Researcher: The target is an unannotated protein from an Actinomycetes bacterium, possibly just one domain of it: MIERIRTQGALGASGYIMMKMNSLVDPEIIDELYAAATAGAKIDLIVRGICCLRPGVPGLSEGIRVRSIVGRFLEHSRIYKFGADPTSAEYLIGSADMMPRNLDRRVEAITPITDPRLCSRLEEILTIELDDDVLAWSLGADGDWSKVPTTRGVDTHATLGQRTRQRSLTS

The starting nanobody, numbered sequentially, is: EVQLVESGGGQVETGGSLRLSCQASGSILRFKIMAWFRQRPGKEREFVATILIEDGITTYGSSVKGRFTISRDNAKSTVYLQMNSLKPEDTAVYYCYALRRGRESWGQGTQVTVSS

Computed backbone of the complex, before any changes:
Amino acid sequence: MIERIRTQGALGASGYIMMKMNSLVDPEIIDELYAAATAGAKIDLIVRGICCLRPGVPGLSEGIRVRSIVGRFLEHSRIYKFGADPTSAEYLIGSADMMPRNLDRRVEAITPITDPRLCSRLEEILTIELDDDVLAWSLGADGDWSKVPTTRGVDTHATLGQRTRQRSLTS
Amino acid sequence: EVQLVESGGGQVETGGSLRLSCQASGSILRFKIMAWFRQRPGKEREFVATILIEDGITTYGSSVKGRFTISRDNAKSTVYLQMNSLKPEDTAVYYCYALRRGRESWGQGTQVTVSS
Repeated sequence: MIERIRTQGALGASGYIMMKMNSLVDPEIIDELYAAATAGAKIDLIVRGICCLRPGVPGLSEGIRVRSIVGRFLEHSRIYKFGADPTSAEYLIGSADMMPRNLDRRVEAITPITDPRLCSRLEEILTIELDDDVLAWSLGADGDWSKVPTTRGVDTHATLGQRTRQRSLTS
Repeated sequence: EVQLVESGGGQVETGGSLRLSCQASGSILRFKIMAWFRQRPGKEREFVATILIEDGITTYGSSVKGRFTISRDNAKSTVYLQMNSLKPEDTAVYYCYALRRGRESWGQGTQVTVSS
């Protein structure tokens, strides 16, 4: 994880990171995301719960956006994308390693996805969640969440549900 | 608690040089990032320069690249900003910044005034 963040940071303005997760509280990951953004990378974060990172701070995290999608569908999925171009980006899915909390940290098992059809499905999910203007909330530099204004009517849960039904009808 | 103390500000003529210092309360090796920001009159605070402490990689804002250099002295727990070829538009309050484990620390700022 950290090495992939650093790799995108080294690309400067050409670097891109997208992360979908339940919570962002790990101080090491947060530090690396700030460093990558400071180096010029663009970072999009979808965080369902607690986010200890402050986006939109001038000169530090202006390249970081944080959104939350309010809803119940796939709330625990962890999806990671490294690289801006969908045809060459690396996609990963995460699962928590169930270590006891008294060991002070959890180790997340991260699985690279190389099947082009699965990568296309992951890109679709991430694109819809970034485009959502019905369910989405945006985190500001002051730590306050505000509702993303609805202009196009992209609803993550409705859109993903519709595409799933469409695939079933054509299989 | 981290304390950051800037010094080295002052008045200088166009084309002149100044060196800012930021001394941290404790070793700077504990930080991920140290940086300089500035706030020009009537403007929002803007990025000037960063240094990634572990590997020494530096990054500069486009308006200062080639004229300013960020550096560090680990033994003195200090980060520097060498400002050369100064212009009136460099007039600002300059702030030291440090990042550690998701926690941001800011200095109180030092005034730089570049007269034409």

Modeller: All structures and effects here are computed from predictions of the binding interface, not measured.

Researcher: The first substitution is K32->R, in the binder's CDR1. The starting design has no reliable placement, so the lysine has no known partners. Which way does predicted affinity shift?

Modeller: Sharply upward, making this the current lead. R32 lies against the target's helical D31, E32 and A35 and forms a salt bridge with E32, despite the like charge of target R6 nearby. Both side chains are positive, so arginine's reach and broad guanidinium group may be what counts.

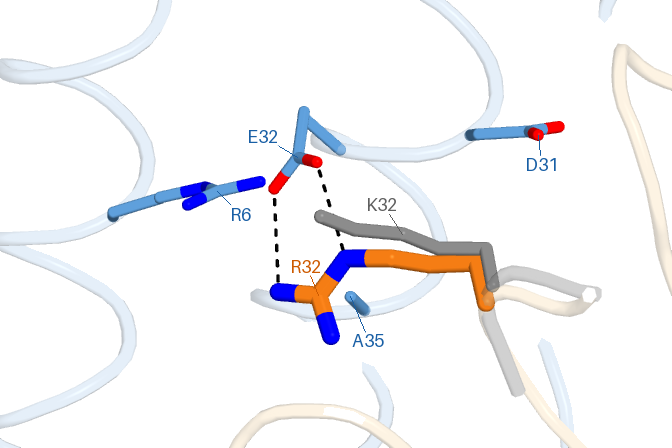
K32->R beside target R6, D31, E32 and A35, with the old side chain gray, the new one orange and target residues blue. In every panel, a dashed line is a polar contact in that particular model; only those that persist from model to model count as bonds in the text.

Researcher: In CDR2, L52 rests against target A35 and T38. Does L52->M improve recognition?

Modeller: No, predicted recognition is far worse, and the binder has no dependable position. This patch of helix may need leucine's compact branching more than a longer, flexible chain.

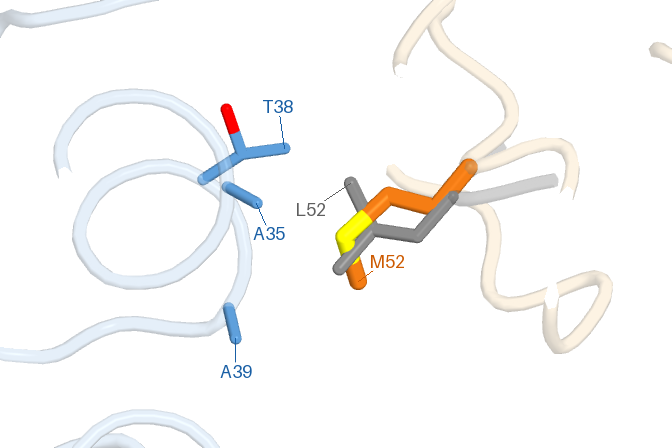
L52->M with target A35, T38 and A39.

Researcher: G102, in CDR3, makes a backbone hydrogen bond to target D31. Would the G102->I variant outcompete the current lead?

Modeller: The predictions say it would, so it takes over. I102 keeps that bond and adds contact with target P27 and I30, probably covering nonpolar surface that glycine leaves bare.

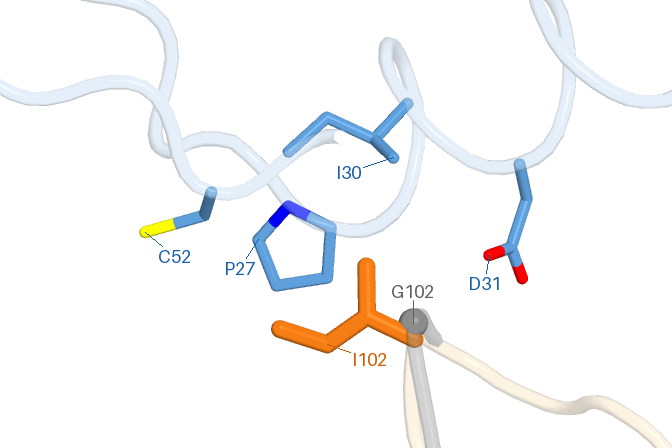
G102->I with target P27, I30, D31 and C52.

Researcher: Binder R32 touches target D31, E32 and A35, pairing with E32 near R6. With I102 in place, should the reversal R32->K be avoided?

Modeller: Yes, predicted binding drops steeply. Lysine makes the same contacts, salt bridge included, so they don't explain the loss. Positive charge alone seems insufficient.

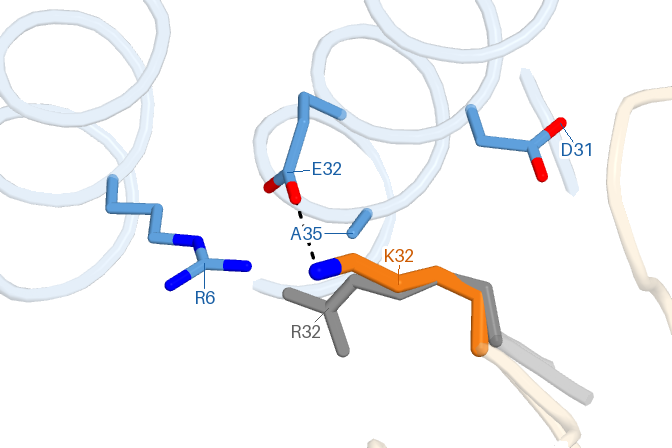
R32->K with target R6, D31, E32 and A35.

Researcher: Back at binder L52, which meets target A35 and T38, does L52->E bind more tightly or more loosely than the current lead?

Modeller: Much more loosely, by prediction, with no trustworthy docking arrangement. A carboxylate is presumably costly to bury against alanine and threonine, though methionine's result suggests shape matters too.

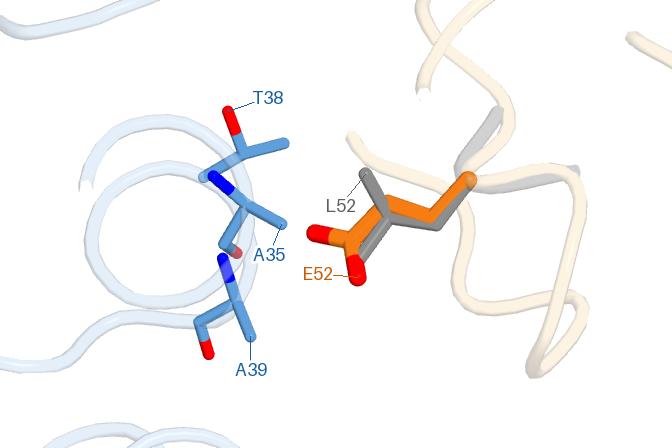
L52->E, laid onto the earlier design's pose, with target A35, T38 and A39.

Researcher: E104, in CDR3, forms a salt bridge with R54 in a target loop. If the binder carried E104->Q, would binding get stronger?

Modeller: No, it is expected to weaken. Q104 holds no lasting contact with the target. Glutamine is about glutamate's size, which points to the missing negative charge.

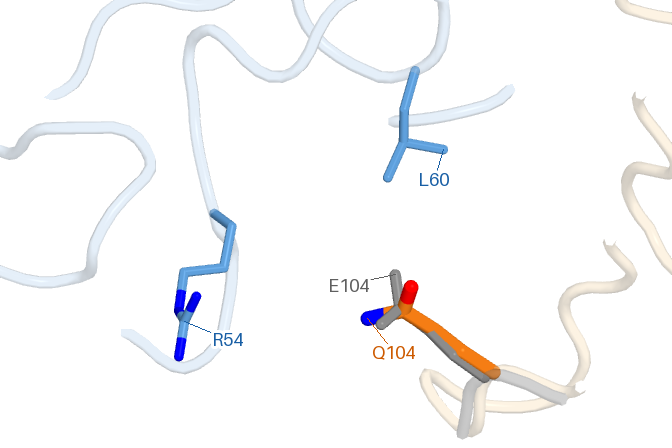
E104->Q with target R54 and L60.

Researcher: L99, also in CDR3, leans on target Y34. In which direction does L99->R move affinity?

Modeller: Far downward in the prediction. The binder adopts a different pose, with R99 against target W145. A long, charged side chain probably fits poorly where leucine meets the tyrosine ring.

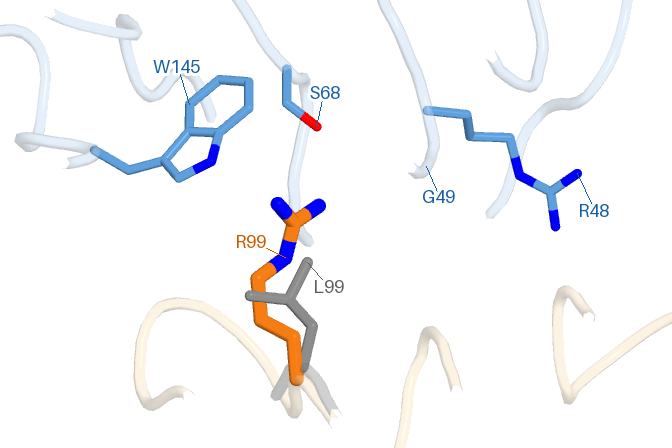
L99->R, with the old binder laid onto the new pose, near target R48, G49, S68 and W145.

Researcher: Binder I102 touches target P27 and I30, and its backbone bonds to D31. Does I102->L give better recognition?

Modeller: No, computed recognition is about the same, and I102 stays. Leucine keeps all those contacts. Elsewhere, binder I57 gains contact with target A39, while binder R101 loses its salt bridge to target E28. Either branched hydrophobic residue seems to serve at 102.

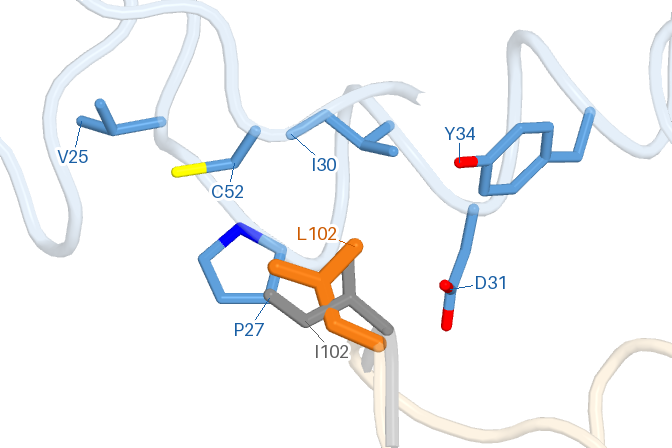
I102->L with target V25, P27, I30, D31, Y34 and C52.

Researcher: Take binder L99 again, against target Y34. Would L99->W beat the current lead?

Modeller: No, it is predicted to lose by a wide margin, and no convincing complex emerges. Tryptophan is hydrophobic but bulky. Together with arginine's result, that suggests limited room beside Y34.

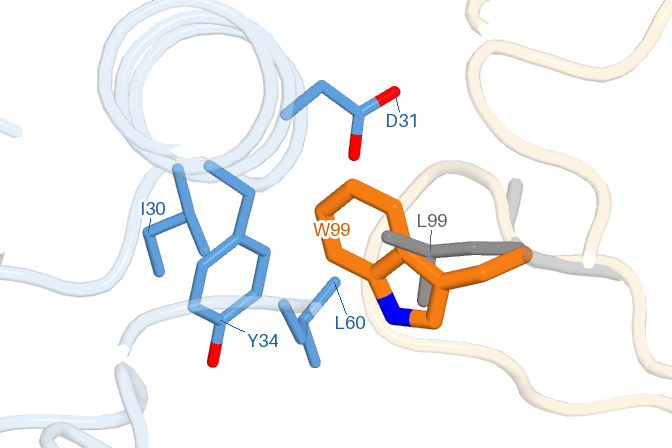
L99->W with target I30, D31, Y34 and L60.

Researcher: Is R32->T one to avoid? It replaces the binder arginine that spans target D31, E32 and A35.

Modeller: Yes, modelled binding falls heavily, and the binder's placement becomes uncertain. Short, neutral threonine cannot form the salt bridge to target E32 and probably covers less of the helix.

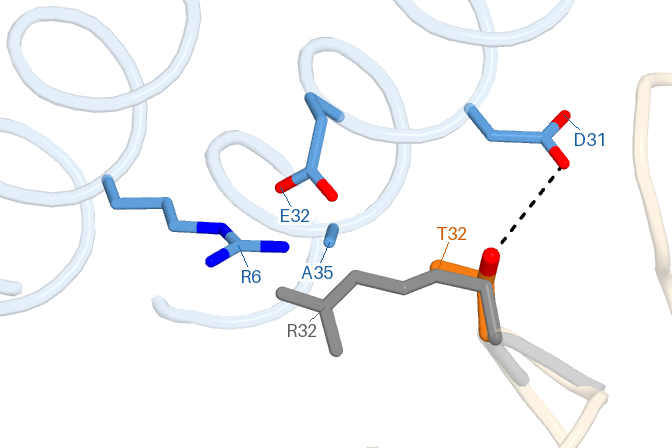
R32->T with target R6, D31, E32 and A35.

Researcher: E104->I replaces the binder glutamate paired with target R54. Is that variant tighter or looser?

Modeller: Far looser in the predictions, with no well-defined binding mode. Like glutamine, isoleucine lacks the charge. It also offers R54 no polar group, which may explain the larger loss.

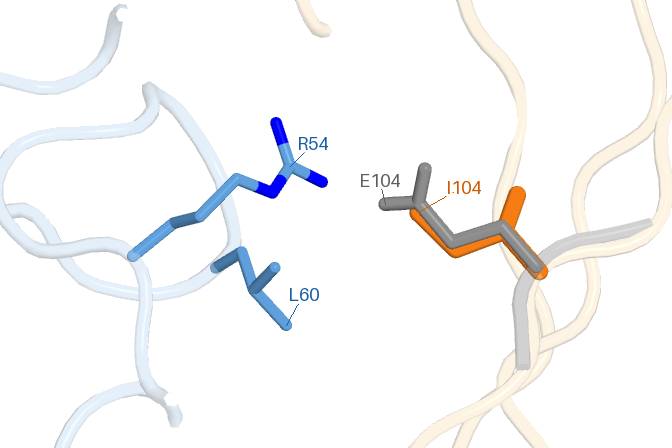
E104->I, laid onto the earlier design's pose, with target R54 and L60.

Researcher: Binder R32 both pairs with target E32 and lies along D31 and A35. Would R32->L strengthen binding?

Modeller: No, binding is predicted to weaken greatly, and the complex cannot be placed reliably. Leucine offers nonpolar contact but nothing for the acidic residues. Lysine, threonine and leucine all falling short suggests a need for arginine's combined charge and shape.

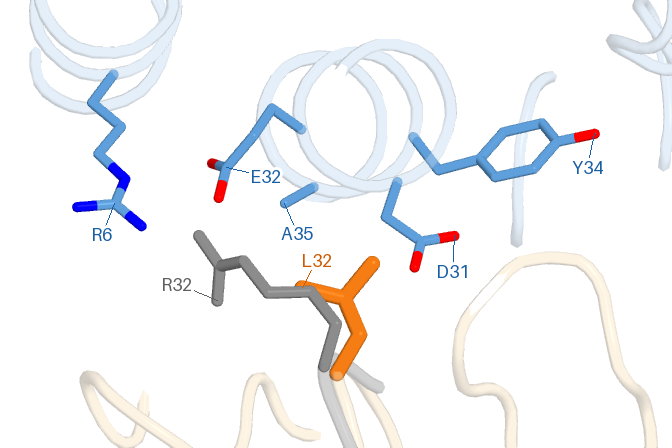
R32->L with target R6, D31, E32, Y34 and A35.

Researcher: R101, in CDR3, touches target P27, forms a salt bridge with E28 and hydrogen-bonds to D31 through its backbone. Where does R101->L send affinity?

Modeller: Upward, as computed, and this becomes the current lead. L101 gives up the salt bridge but sits against both P27 and E28 and keeps the backbone bond. Leucine's particular fit may be worth more than an ion pair that has to compete with water.

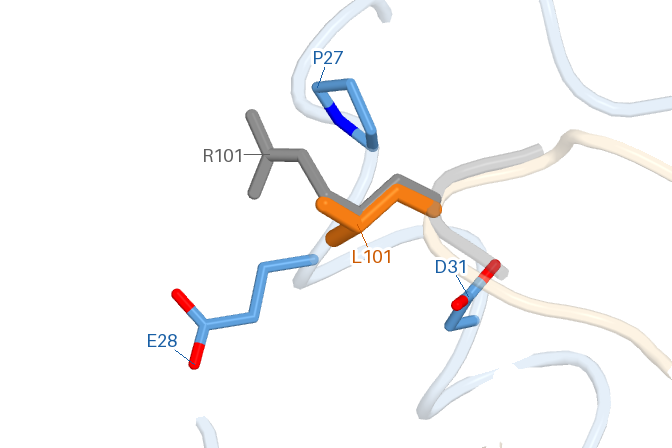
R101->L with target P27, E28 and D31.

Researcher: Neighbouring R100 only grazes target D31. Does R100->K improve recognition?

Modeller: No, predicted recognition is essentially unchanged, so R100 stays. Lysine just brushes D31 too, suggesting a peripheral position. Elsewhere, binder F47 gains contact with target P58, binder T50 hydrogen-bonds to the backbone of target G59, and binder I57 meets target A39. Binder I33 loses contact with target A35.

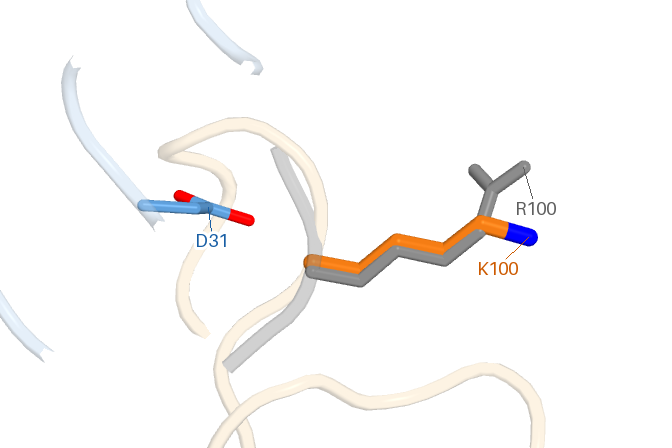
R100->K with target D31.

Researcher: Binder L101 covers target P27 and E28 and has the backbone bond to D31. Would L101->I outcompete it?

Modeller: No, it is expected to lose badly, with no credible docked position. Isoleucine branches closer to the backbone, which may disturb the loop at the D31 bond. Arginine and leucine both lack that early branch. The same pair of isomers is interchangeable at 102, so tolerance appears very local.

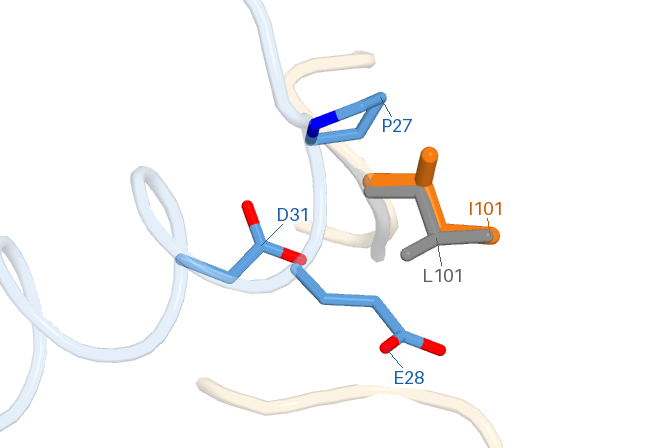
L101->I with target P27, E28 and D31.

Researcher: R103, in CDR3, has no persistent contact with the target. Should R103->I be avoided?

Modeller: Not necessarily, since it is predicted to be neutral, and the current lead stands. Isoleucine finds no steady partner either, so this side chain probably contributes little to the interface.

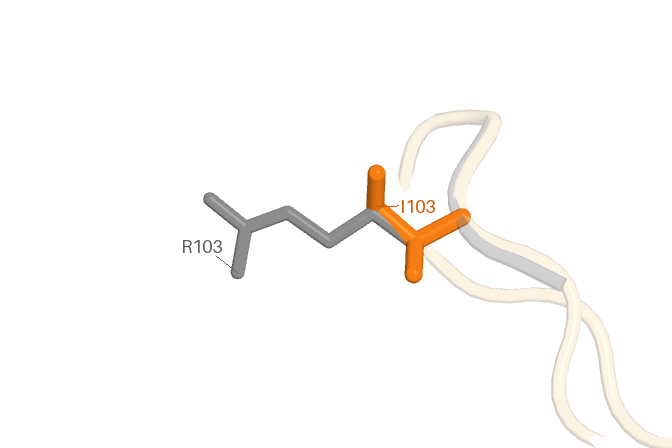
R103->I, with no target residue close enough to draw.

Researcher: Which design comes out best overall?

Modeller: The one carrying K32->R, G102->I and R101->L. It is predicted to bind far better than the start, though its modelled interface is only moderately confident. Its sequence is: EVQLVESGGGQVETGGSLRLSCQASGSILRFRIMAWFRQRPGKEREFVATILIEDGITTYGSSVKGRFTISRDNAKSTVYLQMNSLKPEDTAVYYCYALRLIRESWGQGTQVTVSS

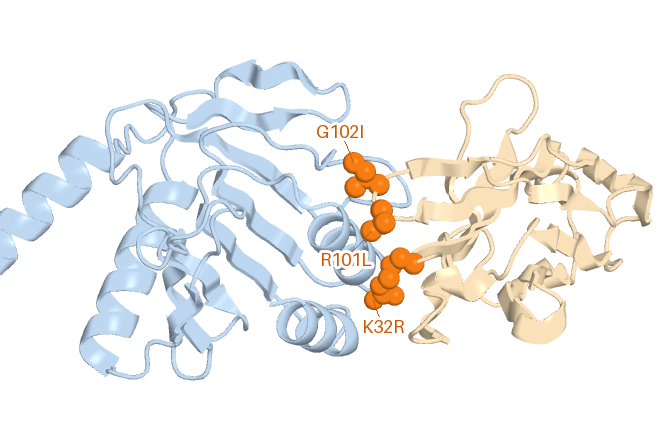
The final complex, with the target pale blue, the binder pale orange and side chains that differ from the start as orange spheres.

Researcher: What does this target want from a binder?

Modeller: The predictions favor close coverage of the target's helical stretch from P27 to T38, with charge pairs at its flanks. On the binder, they favor arginine at 32 for target E32, and glutamate at 104 for target R54. They favor leucine at 52 against A35 and T38, at 99 against D31 and Y34, and at 101 against P27 and E28. Position 102 takes isoleucine or leucine against P27 and I30, and the backbone at both 101 and 102 bonds to D31.

Other modelled contacts go untested by substitution. Binder I33 meets target Y34 and A35, framework F47 meets target G59, and binder E54 pairs with target R6. Binder T50 touches target T38, and binder T59 bonds to that residue's backbone.

Binder positions 100 and 103 tolerate the changes tried. The predictions argue against removing the charge at 104, adding charge or bulk at 52 or 99, and replacing R32. Even similar residues can be costly: lysine at 32, methionine at 52 and isoleucine at 101 all bring large predicted losses.